Engineer: The target is a bacterial thioredoxin family protein: MTPLQRVHEHDLDRTLRRLGGVALVIITSQWCGACKLVKRALASVDDEALASAGLEPDALHLLELDAVESAGLVADLEVFHLPSMFVYRDGEYHAPLHAPARADALVDALARALAAPPVEPP

The starting minibinder is: SEEDEEYEFLLQIININIEAAAKKGKLSKEILRKALKVLARMLKEMDENGEVDPEMKALVKELYEAVKKMLEEMENQ

Predicted complex (target, then binder):
């Protein structure tokens, strides 16, 4: 799993197309305690656990956007709670991600989301 | 306080969503209900916390009532 990368909304589409694979887009703020917990949980994810779940660690990208700096994206994705997480596959919207801030729960939720067909964005 | 900054941030998120939807002509009952749910939770937490700035609570309540009225007008059409 690649290190968390901070991205601004005007660069998001270009970044997703360049990276390919699977990207977990995470919308956060500095005042969000739950955001710190999710980021800590993601940092604890073992590449072996990802591989066992059928995920390719080197093709899994983590992108963080600040909700204030990326207000247009907040509106487009109808973000009303932080953190809000979204799965992109090959540069395209795939699904929202809902999971507790635990490494095993996040990996399991990601694997389930990717096993399902893409859903329509908001 | 730190909590007042968090409430102000949540109000900003709500305004971003409502203003963007209104500008696009896509303001819906679903968006208004989502906003009301967040505002109602904020008011409940403020009632349980005696350290909240009264002016902040008044702003949250004012926005809650405005959004509630908007939703009621949509439901009566």
């Amino acid at each position: 799993m690649t290190p968390l990368q901070r991205v601004h909304e005007h660069d998001l589409d270009r970044t997703l197309r360049r990276l390919g694979g699977v990207a977990l887009v995470i919308i956060t703020s500095q005042w969000c305690g739950a955001c710190k917990l999710v980021k800590r949980a993601l940092a604890s994810v073992d590449d072996e656990a990802l591989a066992s779940a059928g995920l390719e660690p080197d093709a899994l990208h983590l992108l963080e956007l600040d909700a204030v700096e990326s207000a247009g994206l907040v509106a487009d994705l109808e973000v009303f709670h932080l953190p809000s997480m979204f799965v992109y596959r090959d540069g395209e919207y795939h699904a929202p991600l809902h999971a507790p801030a635990r490494a095993d729960a996040l990996v399991d939720a990601l694997a389930r989301a990717l096993a399902a067909p893409p859903v329509e964005p908001p | 306080s730190e909590e007042d900054e968090e409430y102000e941030f949540l109000l900003q998120i709500i305004n971003i969503n409502i203003e963007a939807a209104a500008k696009k002509g896509k303001l819906s009952k679903e968006i208004l209900r989502k906003a009301l749910k967040v505002l109602a939770r904020m008011l409940k937490e403020m009632d349980e916390n005696g350290e909240v700035d009264p002016e902040m609570k008044a702003l949250v309540k004012e926005l809650y009532e405005a959004v509630k009225k908007m939703l009621e007008e949509m439901e009566n059409q």

Analyst: Every structure and every change in binding here comes from prediction, not measurement.

Engineer: With the starting binder as our template, is the N15Y mutant predicted to bind less well?

Analyst: No, about as well, so the template stays. A small amide in the binder's first helix becomes a large aromatic ring, but neither version can be placed reliably on the target.

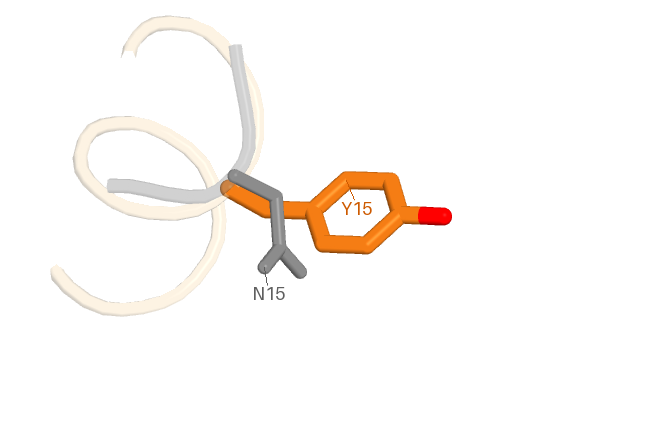
N15Y is shown with the old side chain in gray and the new in orange; target residues, blue in close-ups, are too distant to appear here. Only one of the repeated predictions is pictured each time, with dashes for its possible hydrogen bonds; only those that persist from model to model count as bonds in the text.

Engineer: True or false: relative to the template, E8F would favor binding.

Analyst: False; predicted binding is essentially unchanged. Trading a negative charge for a hydrophobic ring in the first helix still leaves the binding position uncertain, and the replacement is not kept.

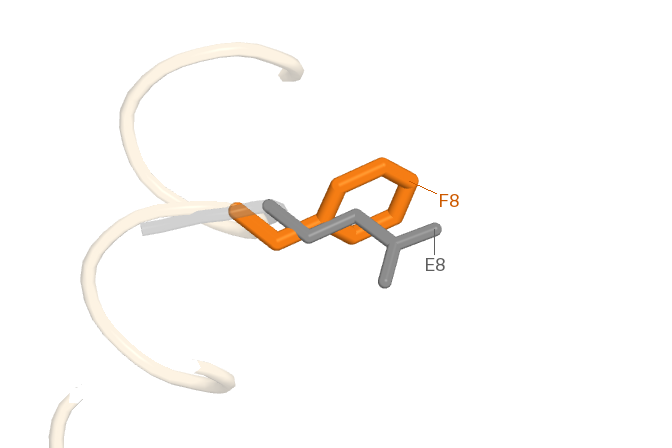
E8F is shown with no target residue near enough to draw.

Engineer: Does I16T/K24E/I31V improve on the template?

Analyst: No, predicted binding declines. The mutant trims an isoleucine in each of the first two helices and reverses a charge in the first. Without a dependable complex, contacts cannot explain the decline, and no single replacement can be blamed.

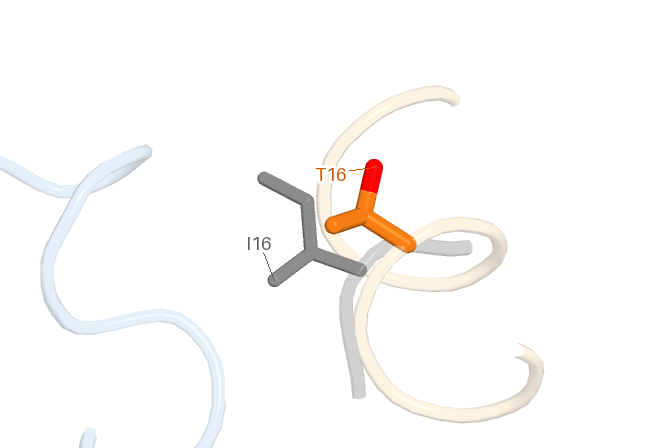
I16T is shown with the old binder laid onto the new pose and no target residue within drawing range.

Engineer: Compare N17D with the template: which is expected to bind more tightly?

Analyst: The template. Aspartate keeps roughly the shape of this first-helix asparagine while adding a negative charge. Neither binder has a settled position, so the reason for the loss is unclear.

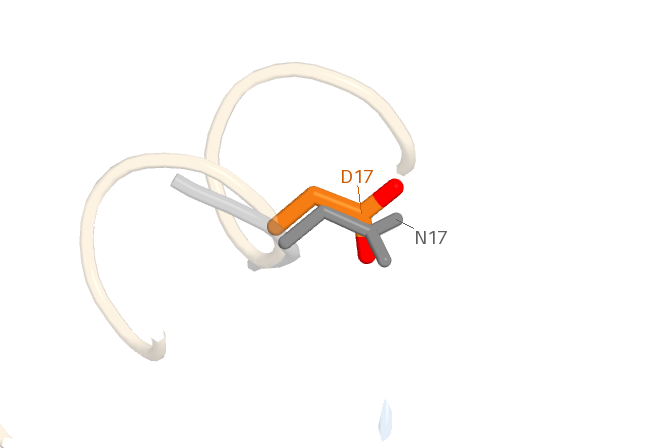
N17D is shown without any nearby target residue.

Engineer: Does K34L bind less well than the template in the predictions?

Analyst: Yes, less well, and it is dropped. It removes a positive charge from the binder's second helix, but the placement remains too uncertain to name a lost partner.

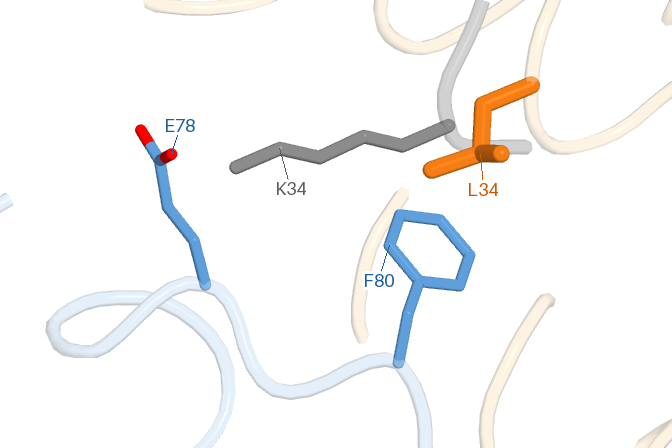
K34L is shown with target E78 and F80.

Engineer: True or false: E30R would favor binding.

Analyst: True, as predicted, and this mutant becomes the template. Where the old binder had no reliable placement, the new one docks with R30, in its second helix, forming a salt bridge to E78 in a target loop. A glutamate there would presumably repel E78, so reversing the charge may turn repulsion into attraction.

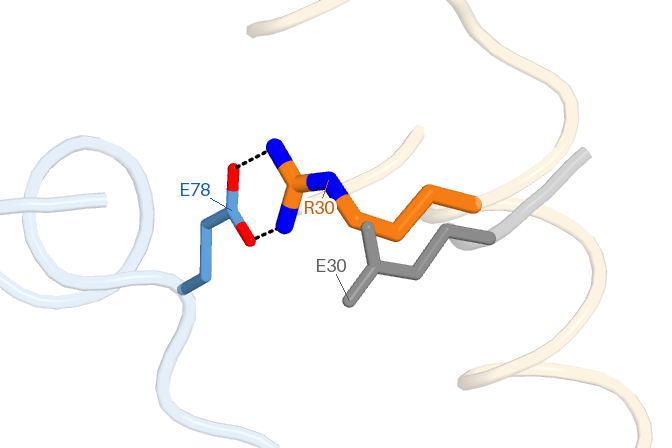
E30R is shown with target E78.

Engineer: Against this new template, does N17L improve binding?

Analyst: Yes, predicted binding improves, and L17 is carried forward. Binder N17 lies against target E78 and F80 and hydrogen-bonds to the backbone of target V79. Leucine gives up that bond, keeps the other contacts, and reaches V74 and A75 on a target helix. Covering these nonpolar side chains probably outweighs the lost bond.

Elsewhere on the first helix, binder I13, I16 and A20 pick up target L82, V68 and A71 respectively, while binder F9 leaves target V68.

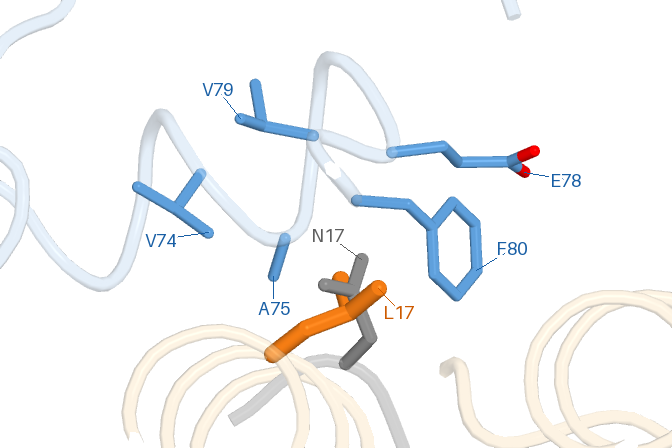
N17L is shown with target V74, A75, E78, V79 and F80.

Engineer: Which should bind more tightly, F9H/L10Q/V38K or the template?

Analyst: The mutant is predicted to, and it becomes the template. In the first helix, binder F9 rests on target S29, C32 and L82, whereas H9 sits against target W31 and hydrogen-bonds to its backbone. Binder L10 grazes target F80 and H81, but Q10 has no consistent partner. In the second helix, binder V38 presses on target F80, which K38 only brushes.

Binder Q12 also gains target W31, and binder I13 gains target V74. The new contacts may outweigh those lost, but the credit cannot be divided among the replacements.

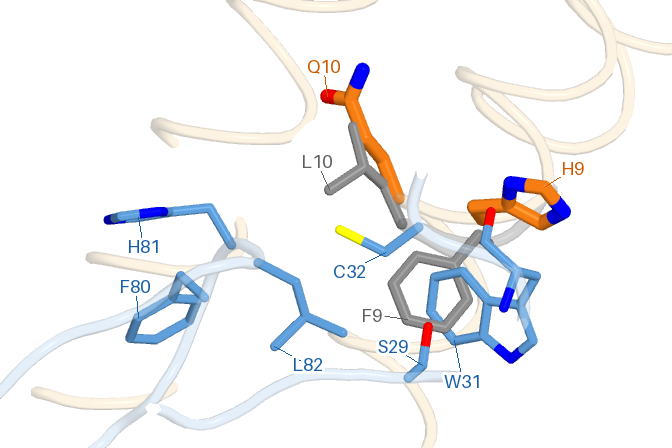
F9H and L10Q are shown with target S29, W31, C32, F80, H81 and L82.

Engineer: Is R30V expected to bind less well than the template?

Analyst: Yes, far less well, so R30 stays. The salt bridge to target E78 disappears, and the short, neutral valine finds no lasting contact. This suggests that arginine contributes an attraction of its own, beyond removing the original glutamate.

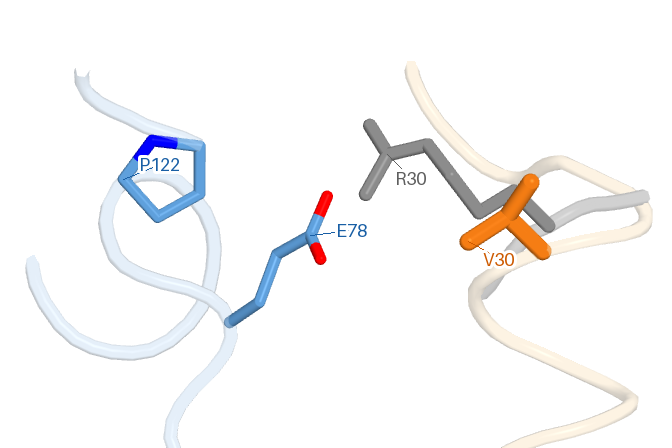
R30V is shown with target E78 and P122.

Engineer: True or false: on the current template, K34L would favor binding.

Analyst: False; it again weakens predicted binding and is dropped. Binder K34 lies along target F80 and forms a salt bridge with target E78. Leucine retains only the F80 contact. Lysine offers both a hydrocarbon stem and a charged tip, and losing that charge near a glutamate is the likely cost.

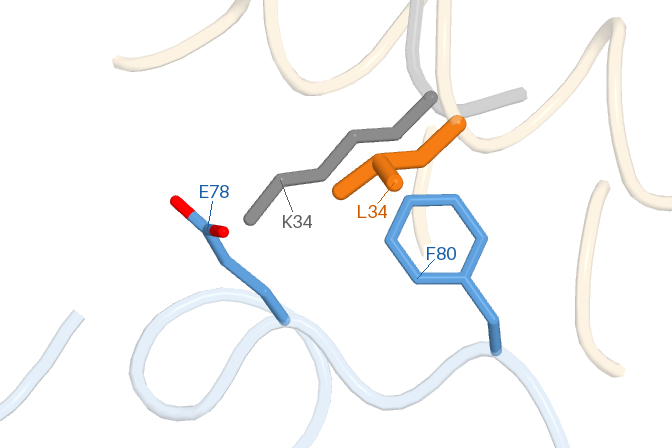
K34L is shown beside target E78 and F80.

Engineer: Does L17T/A21T/K34P improve on the template?

Analyst: No, predicted binding falls sharply. In the template, binder L17 covers target V74, A75, E78 and F80, binder A21 skims target A75, and binder K34 engages target E78 and F80. The mutant no longer docks reliably. Threonine offers less nonpolar surface than leucine, and proline tends to break helices. Either could matter, but the replacements cannot be separated here.

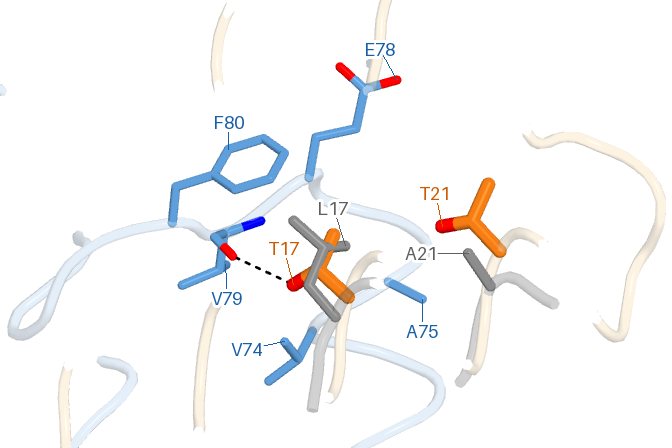
L17T and A21T are shown with target V74, A75, E78, V79 and F80.

Engineer: Compare L17M with the template: which has the tighter predicted binding?

Analyst: The template, by a wide margin. Methionine touches the same target residues as leucine, V74, A75, E78 and F80, although binder I16 loses target V74. That hardly explains so large a drop. Perhaps the longer, more flexible chain fits less snugly.

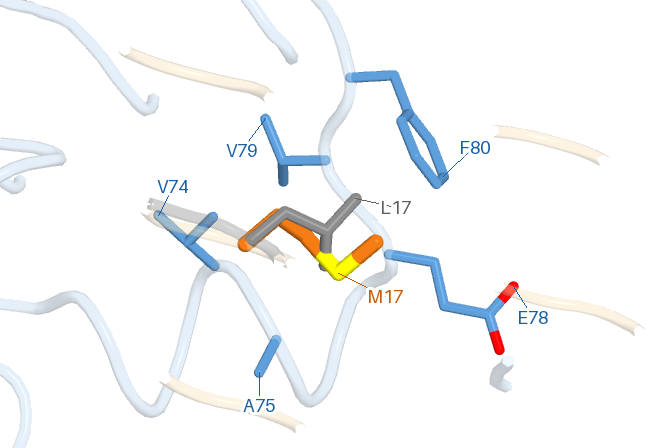
L17M is shown with target V74, A75, E78, V79 and F80.

Engineer: Does L17F bind less well than the template?

Analyst: Yes, it is predicted to be much weaker, so leucine stays. The ring keeps leucine's partners, but binder I16 loses target V74 and binder I31 loses target E78. Its bulk may hold neighboring residues off the surface. Together with methionine, it suggests that position 17 depends on shape as well as hydrophobicity.

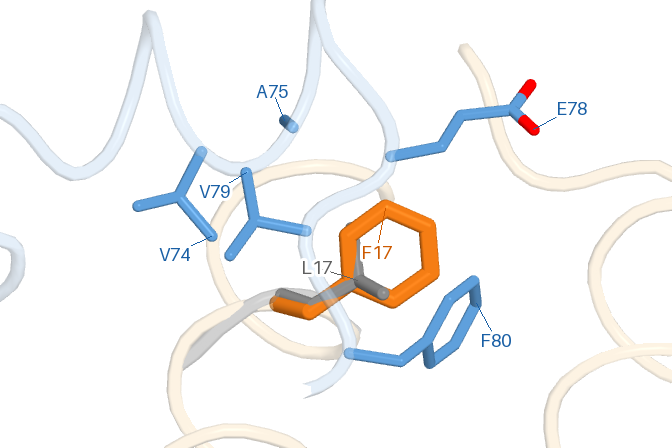
L17F is shown with target V74, A75, E78, V79 and F80.

Engineer: True or false: I14T/R30Q would favor binding over the template.

Analyst: False; it strongly disfavors predicted binding and is discarded. In the template, binder I14 makes a glancing contact with target F80, and binder R30 pairs with target E78. The mutant has no well-defined position. Neutral glutamine cannot form that salt bridge, which fits the R30V result, though the polar threonine in the first helix may also contribute.

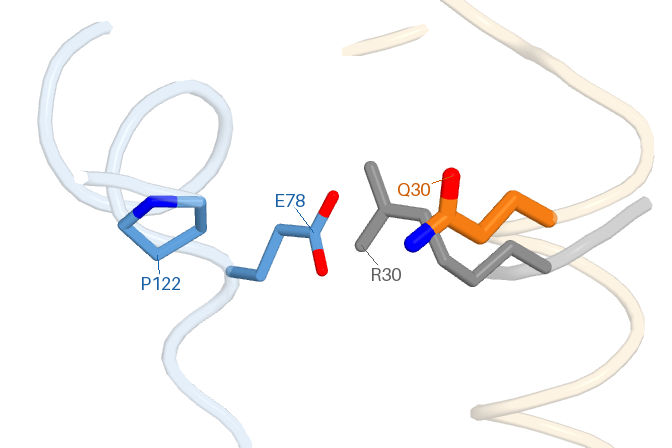
R30Q is shown with target E78 and P122.

Engineer: Compared with the template, does H9V have improved binding?

Analyst: Yes, modelled binding improves, making this the template. Valine gives up histidine's hydrogen bond to the backbone of target W31, but still touches that residue and adds target C32 and L82. Binder I13 gains target H81, and binder I16 gains target A67. A compact nonpolar side chain may let the first helix settle better against these loops.

The gain comes even though binder Q12 loses target W31 and binder K34 loses its salt bridge to target E78, so that bridge appears dispensable in this setting.

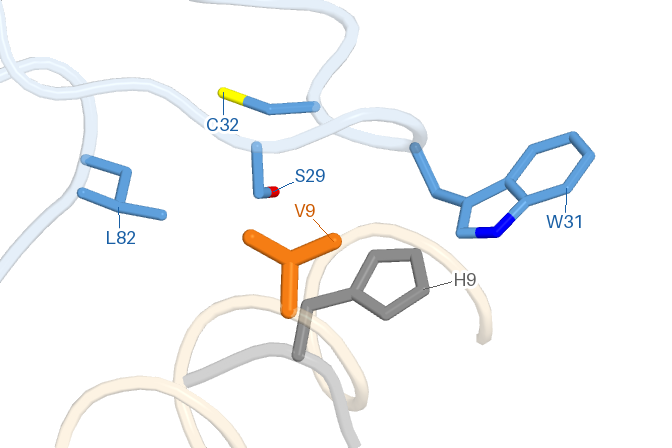
H9V is shown with target S29, W31, C32 and L82.

Engineer: Between A35W and the template, which is expected to bind more tightly?

Analyst: The template, by far. Binder A35, in the second helix, just reaches target F80, and with tryptophan the binder can no longer be placed with confidence. There is probably too little room for so large a ring: a light contact need not mean an empty pocket.

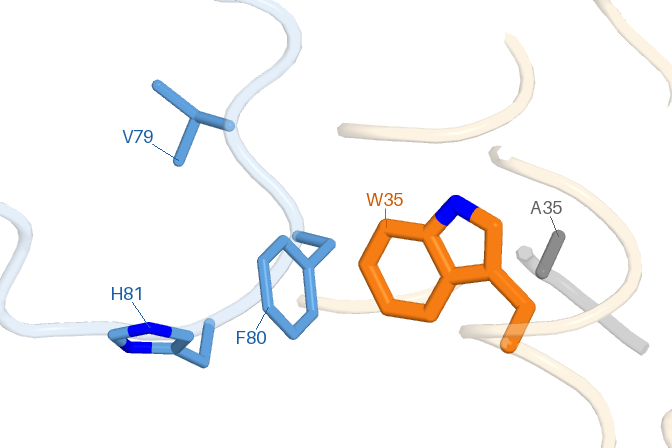
A35W is shown with target V79, F80 and H81.

Engineer: Is I13M/A21V/K24F predicted to bind less well than the template?

Analyst: Yes, far less well, so none of these first-helix replacements is kept. Binder I13 nestles among target V74, V79, F80, H81 and L82; methionine exchanges H81 for target A67. Binder V21 meets target A75 more fully than alanine does. Binder K24 has a salt bridge to target D76, whereas F24 rests on target G72. Binder K34 also regains its bridge to target E78.

Losing the D76 pairing or the fit of isoleucine could outweigh those gains, but this mutant isolates neither.

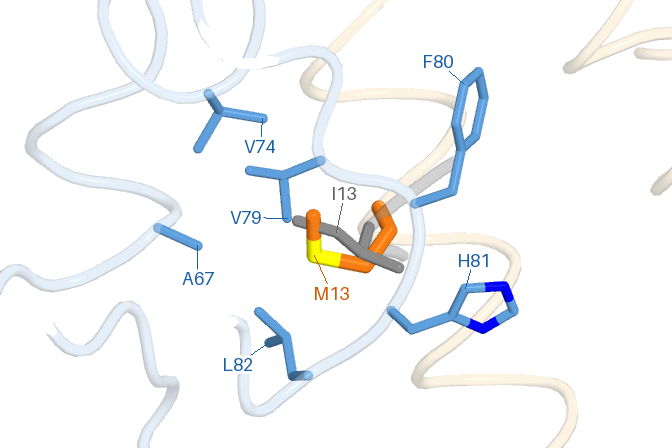
I13M is shown with target A67, V74, V79, F80, H81 and L82.

Engineer: True or false: relative to the template, L11Y/I14L would favor binding.

Analyst: True; predicted binding improves, and both replacements are kept. Binder position 11 has no persistent target contact with either side chain. At position 14, leucine sits against target F80, which isoleucine only grazes, and binder Q10 gains a hydrogen bond to the F80 backbone. Leucine's different branching may suit that ring better, though an indirect contribution from binder Y11 cannot be excluded.

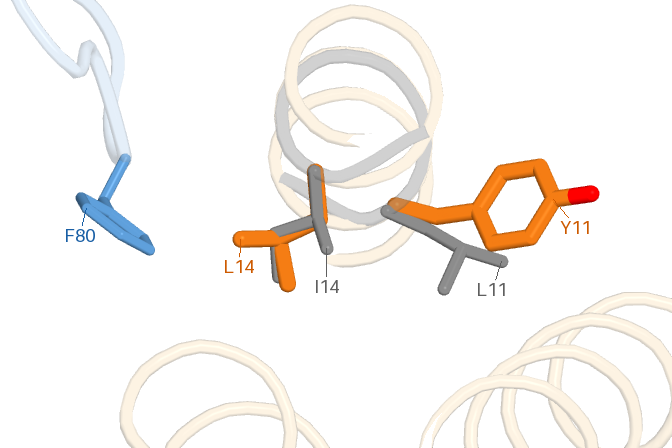
I14L and L11Y are shown with target F80.

Engineer: Which design comes out best overall?

Analyst: That last mutant, which differs from the start by F9V/L10Q/L11Y/I14L/N17L/E30R/V38K. It has a confidently modelled interface and is predicted to bind far better than the starting binder.

Its sequence is: SEEDEEYEVQYQILNILIEAAAKKGKLSKRILRKALKKLARMLKEMDENGEVDPEMKALVKELYEAVKKMLEEMENQ

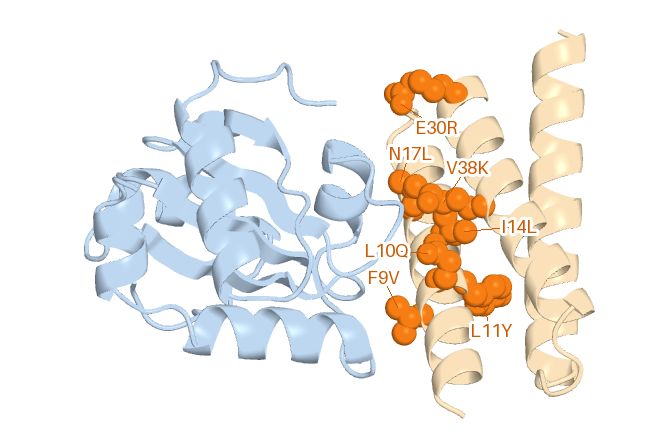
The whole final complex is shown with the target in pale blue, the binder in pale orange, and side chains that differ from the start as orange spheres.

Engineer: What does this target want from a binder?

Analyst: The predictions favor a closely fitted aliphatic face on the first helix. Binder V9 meets target C32 and L82, binder I13 spans target V74 and the loop from V79 to L82, and binder L17 covers target V74, E78 and F80. Binder I16 and A20 extend this face around target A71. Target F80 is a hub, also contacted by binder L14, I31, K34 and K38. Polar contacts accompany the packing, with binder Q10 hydrogen-bonding to the backbone of target F80 and binder Q12 to target S29.

They also favor positive charges facing the target's acidic residues: binder R30 pairs with target E78, and binder K24 and K26 with target D76. Single replacements give the clearest support for arginine at binder position 30, leucine at 17, valine at 9 and lysine at 34. The other preferences rest on modelled contacts or combined replacements.

On the binder, the predictions argue against an acidic or short neutral residue at 30, leucine at 34 and a bulky ring at 35. At 17 they disfavor the polar side chains tried, and also methionine and phenylalanine, even though those two reach the same target residues as leucine.